Minibinder design against an IS200/IS605 family transposase

The target is an IS200/IS605 family transposase from Balneolaceae.

Target sequence: MNKFLEFKAMGSFVITHVHTVFGTKSREALIQPRFENHLYKYISGIGKRKGIPIIKTGGMSDHIHILLLQPGKMPLCDIMQVIKGNTSKWINDNYYPDRRFRWQGGYGAFAVSMSQIEVVKRYIHNQKEHHKHYDFDSEYHNLLVKHKANIAVKHK

Starting binder: MSERKRKLTLEKRFNPETGQIEVNITYDSDTLTVKALIVYDDEEDLKFYLEIILDFFEALAEQ

All structures and binding outcomes here are computed predictions, not measurements.

Trial 1. K7Y+D45L alters binder Lys7, a first-strand residue without lasting target contact, and helical Asp45, which hydrogen-bonds to target Gln104. The predicted effect on binding, judged against the starting design, is a large reduction. No reliable binding arrangement emerges, and the pair is dropped. Leucine may be too greasy for this polar spot, but either change could be responsible.

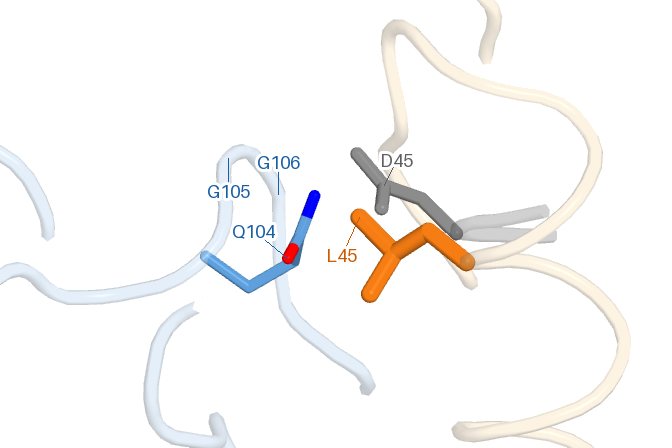
D45L is shown near target Gln104, Gly105 and Gly106, with the old side chain gray, the new one orange and target residues blue. Throughout, dashed lines are the polar contacts of just the one model drawn; the discussion ignores those that don't recur across predictions.

Trial 2. A36R+I52T replaces binder Ala36, on the third strand against target Phe110, and helical Ile52, which meets target Val21 and His63. The pair seems to diminish predicted affinity sharply and is rejected. The binder cannot be placed with confidence, plausibly because both changes bring polar groups into nonpolar contacts.

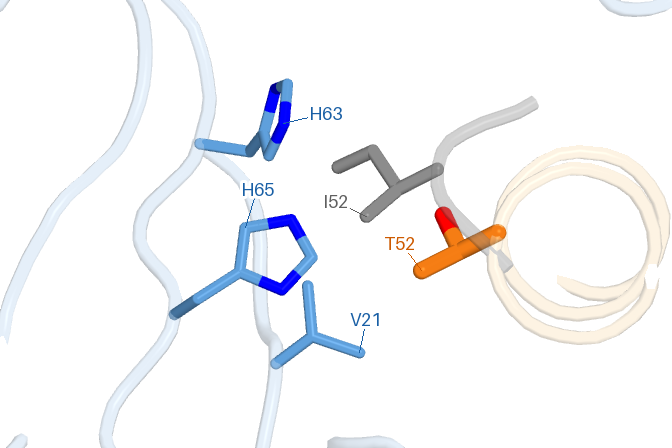
I52T is shown with target Val21, His63 and His65.

Trial 3. R6K+L32I changes two binder loop residues, neither consistently touching the target. When they are introduced, the modelled complex is about as tight as before. Lys6 only grazes target His147 and Ile32 stays clear, so these conservative swaps probably alter little. The starting sequence remains the working design.

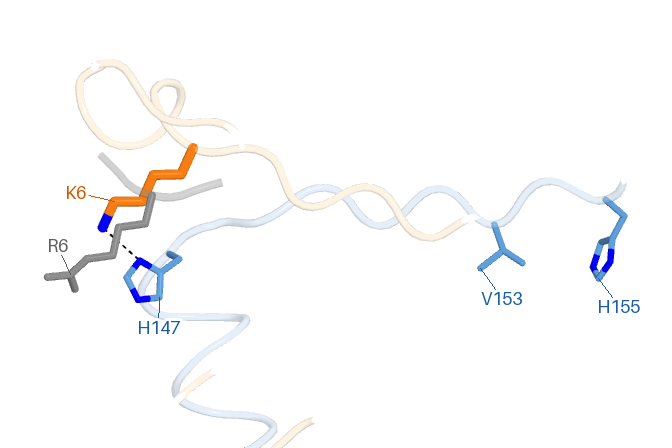
R6K is shown with target His147, Val153 and His155.

Trial 4. F48W enlarges a binder helix residue lying against target Gly23, Arg27 and His63. The variant is predicted to outperform the working design and replaces it. Trp48 keeps those contacts and also reaches target Phe22 and Gln104, while binder Tyr49 gains hydrogen bonds to target Gln104 and the Tyr107 backbone. The broader indole ring likely fills this site more completely.

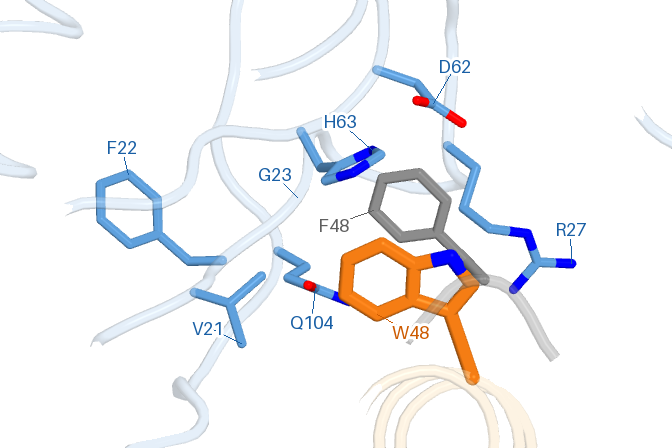
F48W is shown with target Phe22, Gly23, Arg27, His63 and Gln104.

Trial 5. A59Y changes a binder residue late in the helix that touches target Tyr123. The computed verdict on binding is favorable, and the change is kept. Tyr59 spans target Val119 and Tyr123, although binder Leu60 loses Val119. The ring probably covers surface beyond the reach of a methyl group.

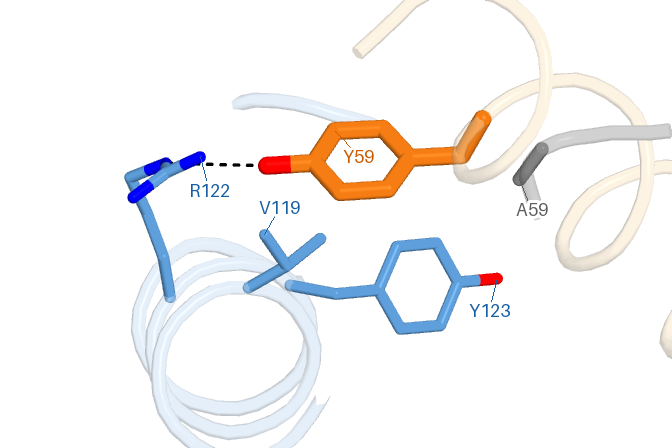
A59Y is shown with target Val119, Arg122 and Tyr123.

Trial 6. D45G+E51D alters binder Asp45, the partner of target Gln104, and helical Glu51, which rests on target Phe136 and Tyr140. The predicted interaction is essentially undisturbed, and neither change is retained. Gly45 hardly meets Gln104, but Asp51 forms a salt bridge with target Arg27, and binder Asp42 engages target Lys25 and Gln104. These links may offset contacts lost by binder Trp48 and Tyr49, and they suggest that the Asp45 hydrogen bond is replaceable.

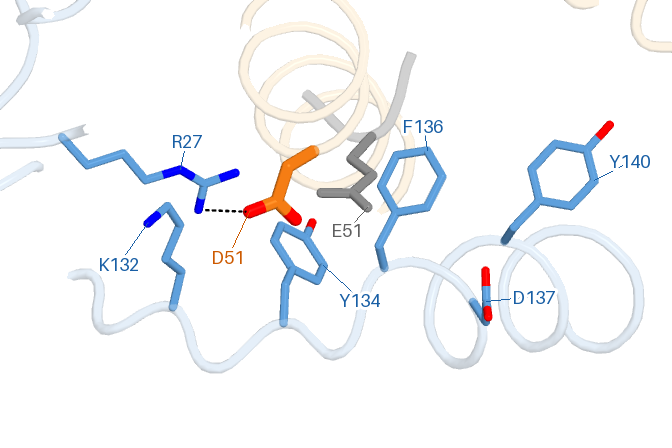
E51D is shown with target Arg27, Lys132, Phe136 and Tyr140.

Trial 7. S2G+L8I+K12F+V34L changes binder Ser2 in the opening loop and Leu8 and Lys12 on the first strand, all currently without stable contacts, plus third-strand Val34, which brushes target Ala111. The predicted effect on binding is an improvement, and the set is carried forward. The binder shifts: Ile8 meets target Leu143, Phe12 lies against His147, Asn150 and Ile151, and Leu34 reaches Phe110, while Gly2 stays free. Added nonpolar contact probably outweighs a lost backbone bond to target Ala111, though no single change can be credited.

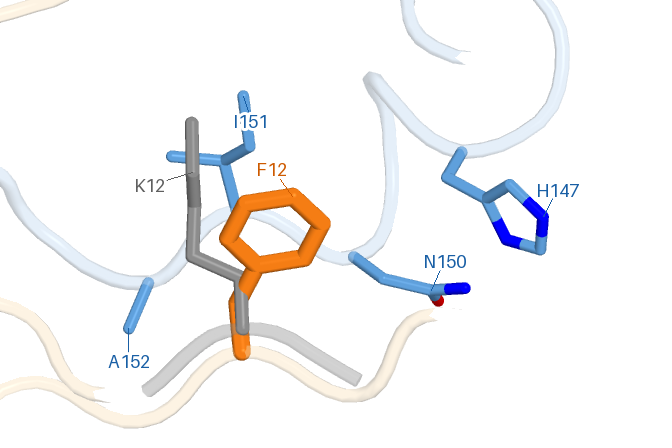
K12F is shown near target His147, Asn150 and Ile151, with the old binder laid onto the new pose.

Trial 8. Y49L+E51G replaces two binder helix residues. Tyr49 contacts target Val21 and Phe22 and hydrogen-bonds to the backbone from Gly105 to Tyr107, while Glu51 now touches target Phe136 and pairs with Lys132. The changes seem to enhance predicted affinity and enter the working design. Leu49 retains only target Tyr107, and Gly51 skims Tyr140. However, the binder moves again, and its Leu10 forms backbone hydrogen bonds with target Ala152 and Lys154. The local losses do not explain the gain; smaller side chains may permit a seating that allows this strand pairing.

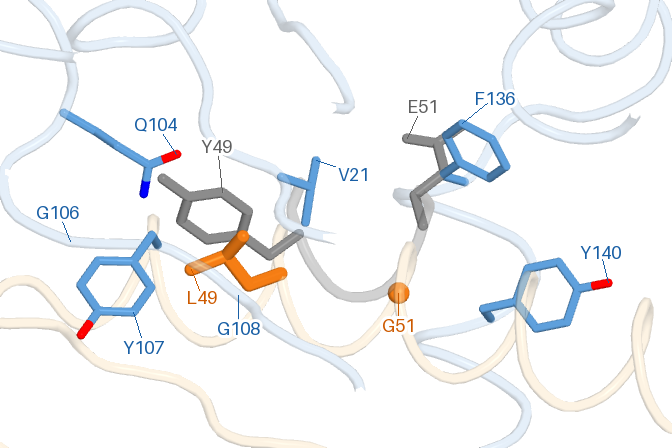
Y49L+E51G is shown with target Val21, Gly106, Tyr107, Phe136 and Tyr140.

Trial 9. I53A shortens a binder helix side chain facing target Phe110. When it is introduced, the modelled complex is tighter, so it is adopted. Ala53 still touches Phe110, binder Ile52 now reaches that ring too, and binder Glu11 gains a salt bridge to target Lys156. Less bulk probably lets the helix settle more comfortably around Phe110.

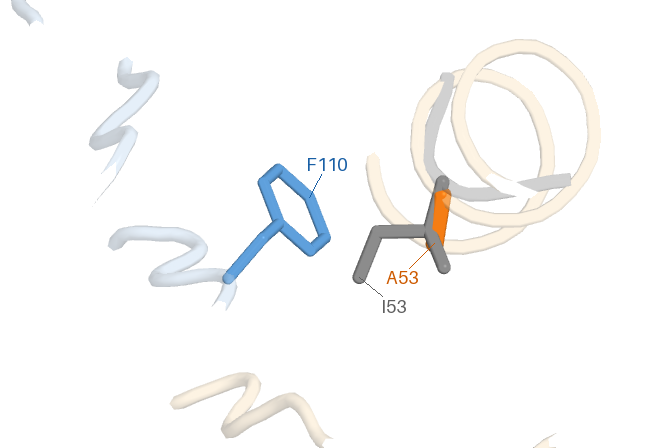
I53A is shown with target Phe110.

Trial 10. E44D shortens a binder helix residue at the fringe of target Arg27. The variant is predicted to perform like the working design and is not kept. Asp44 has the same charge and equally marginal contact, which likely explains the indifference.

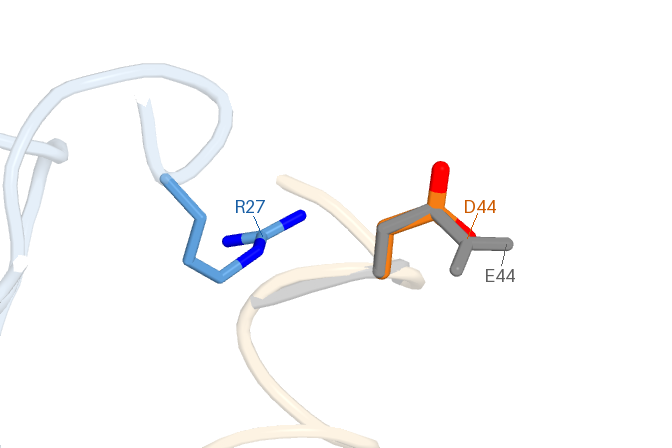
E44D is shown with target Arg27.

Trial 11. A53L enlarges the binder side chain at position 53, against target Phe110. The computed verdict on binding is unfavorable, and alanine stays. Leu53 still touches Phe110, and binder Arg6 gains a hydrogen bond to target His147, so the contacts alone do not explain the decline. Since alanine fares better than both isoleucine and leucine, space here is probably limited.

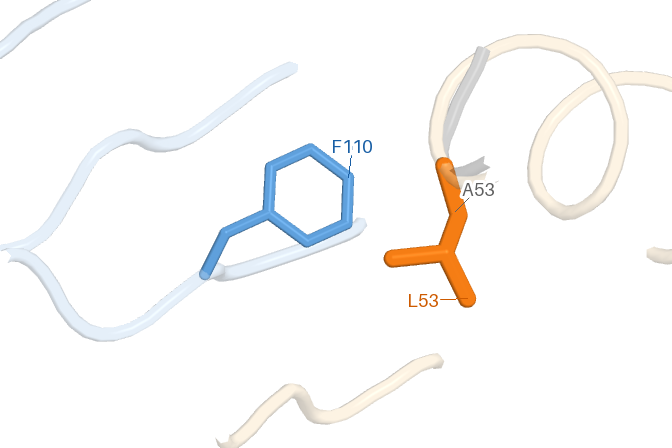
A53L is shown with target Phe110.

Trial 12. Q20N shortens a residue on the binder's second strand that hydrogen-bonds to the backbone of target Gly105. The predicted interaction is largely undisturbed, and the working design stands. Asn20 loses the bond, presumably for lack of reach, which suggests that this link contributes little.

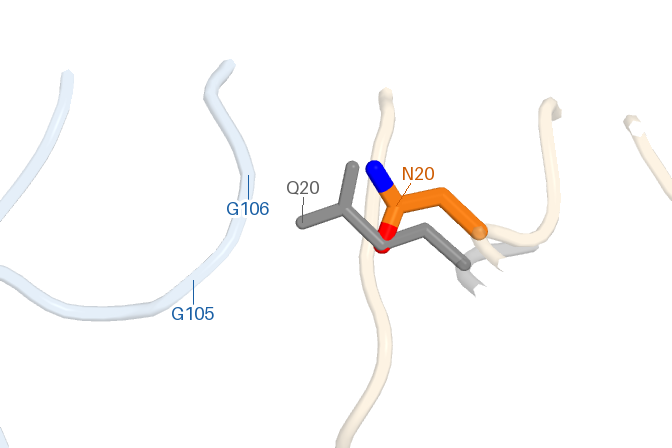
Q20N is shown with target Gly105 and Gly106.

Trial 13. E11T+F56V changes binder Glu11, which touches target Lys154 and pairs with Lys156, and helical Phe56, nestled among target His19, Phe110, Val120 and Tyr123. The predicted effect on binding is neutral, and the pair is set aside. Thr11 touches Lys156 without a salt bridge, and Val56 keeps its neighbors except Val120. Apparently neither that charge pair nor the aromatic ring is essential.

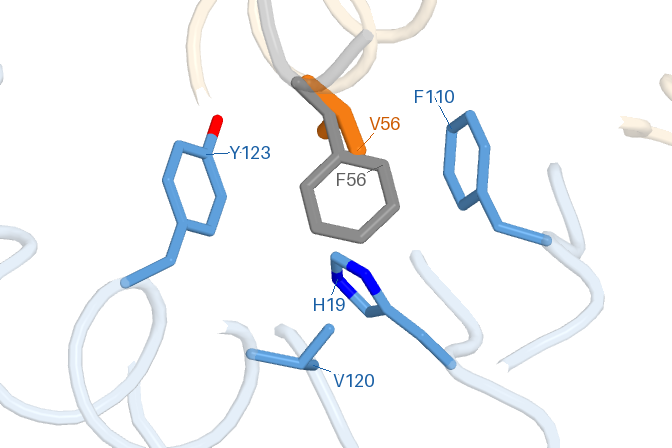
F56V is shown with target His19, Phe110, Val120 and Tyr123.

Trial 14. R6D reverses the charge of a binder loop residue that now leans on target His147 and bonds through its backbone to target Asn150. The change seems to leave predicted affinity intact and is not adopted. Asp6 loses His147 but keeps the backbone bond, which may be why the side chain matters little.

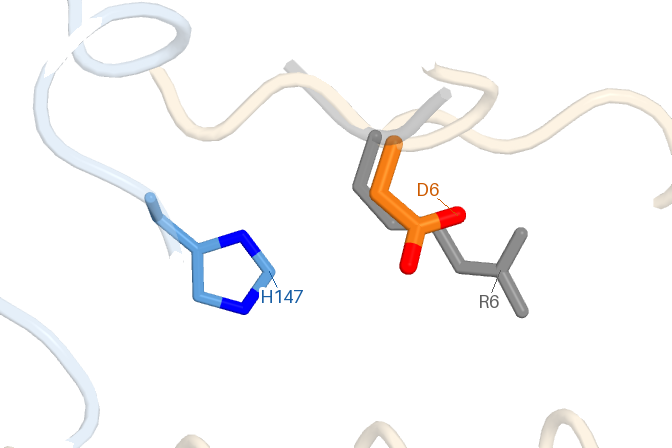
R6D is shown with target His147.

Trial 15. I8V+L10K+D55L+F56L alters binder Ile8 and Leu10, whose backbones pair with the target's Asn150 to Lys154 segment, along with Asp55 and Phe56 in the helix. Asp55 hydrogen-bonds to target Tyr123 and His130 despite nearby Glu139, and Phe56 sits among target His19, Phe110, Val120 and Tyr123. When the set is introduced, the modelled complex is weaker, so it is discarded. Val8 and Lys10 lose the strand pairing, Leu55 trades its hydrogen bonds for contact with target Phe136, Glu139 and Leu143, and Leu56 loses Val120. Because Val56 was tolerated, the lost hydrogen bonds are the likelier cause, though no change is isolated.

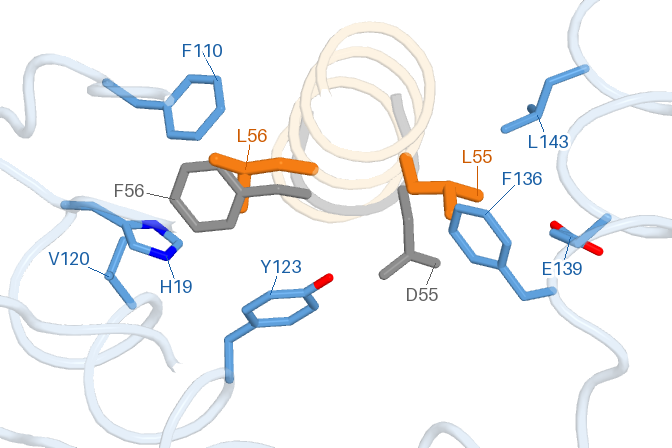
D55L+F56L is shown with target His19, Phe110, Val120, Tyr123, Phe136, Glu139 and Leu143.

Trial 16. L10D+L37G+D45E+G51S changes binder Leu10, backbone-paired with target Ala152 and Lys154, and third-strand Leu37, similarly paired with target Ala109. It also replaces binder Asp45, which engages target Arg27 and Gln104, and Gly51, which skims target Phe136 and Tyr140. The variant is predicted to underperform the working design by a wide margin and is rejected. The binder shifts, with Asp10 and Glu45 forming salt bridges to target Lys146 and Lys25, respectively. Gly37 keeps its backbone bond and Ser51 meets Phe136, but the first strand's pairing is lost. That loss, perhaps with glycine loosening the sheet, may outweigh the new charge pairs.

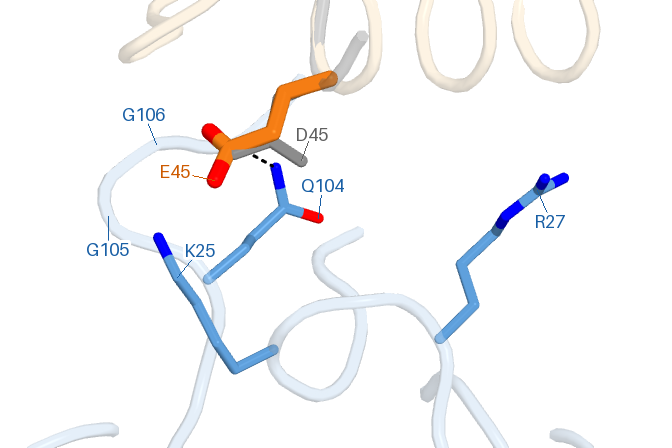
D45E is shown with target Lys25, Arg27 and Gln104.

The best design is the one from trial 9, carrying S2G+L8I+K12F+V34L+F48W+Y49L+E51G+I53A+A59Y. It is predicted to bind far better than the starting design, with a confidently modelled interface.

Final binder: MGERKRKITLEFRFNPETGQIEVNITYDSDTLTLKALIVYDDEEDLKWLLGIALDFFEYLAEQ

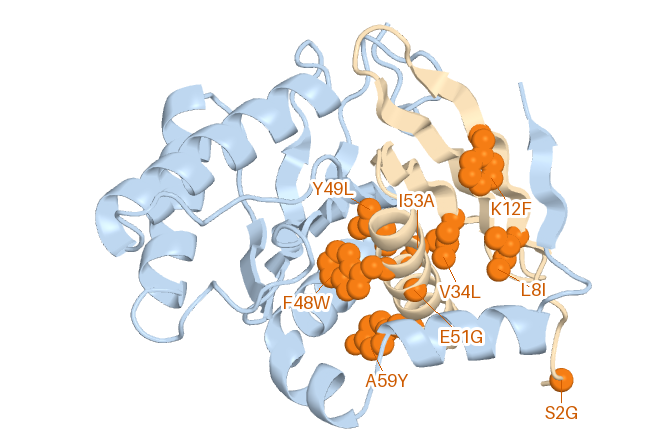
The final complex is shown with the target pale blue, the binder pale orange and side chains that differ from the start as orange spheres.

The predictions favor a binder that pairs with two target strands. Binder Ile8, Leu10 and Phe12 follow the backbone from target Asn150 to Lys156, while binder Lys35, Leu37 and Val39 follow target Tyr107 to Ala111. Nonpolar side chains appear to suit positions 8, 10 and 12.

Along the binder's helix, the predictions favor large aromatics at position 48, by target Phe22, Arg27 and His63, and at 59, over target Val119 and Tyr123. Position 53 prefers a small side chain against target Phe110, and leucine at 49 with glycine at 51 is favored as a pair. Nonpolar residues at 52 and 56 and a hydrogen-bonding residue at 55, facing target Tyr123 and His130, appear worth keeping. Binder positions 6, 11, 20 and 44 tolerate the changes tried.

The clearest thing to avoid is bulk at binder position 53. Charge at 10, arginine at 36 with threonine at 52, glycine at 37, leucine at 55 and leucine or glutamate at 45 also accompany weaker predicted binding, although each was tried only alongside other changes.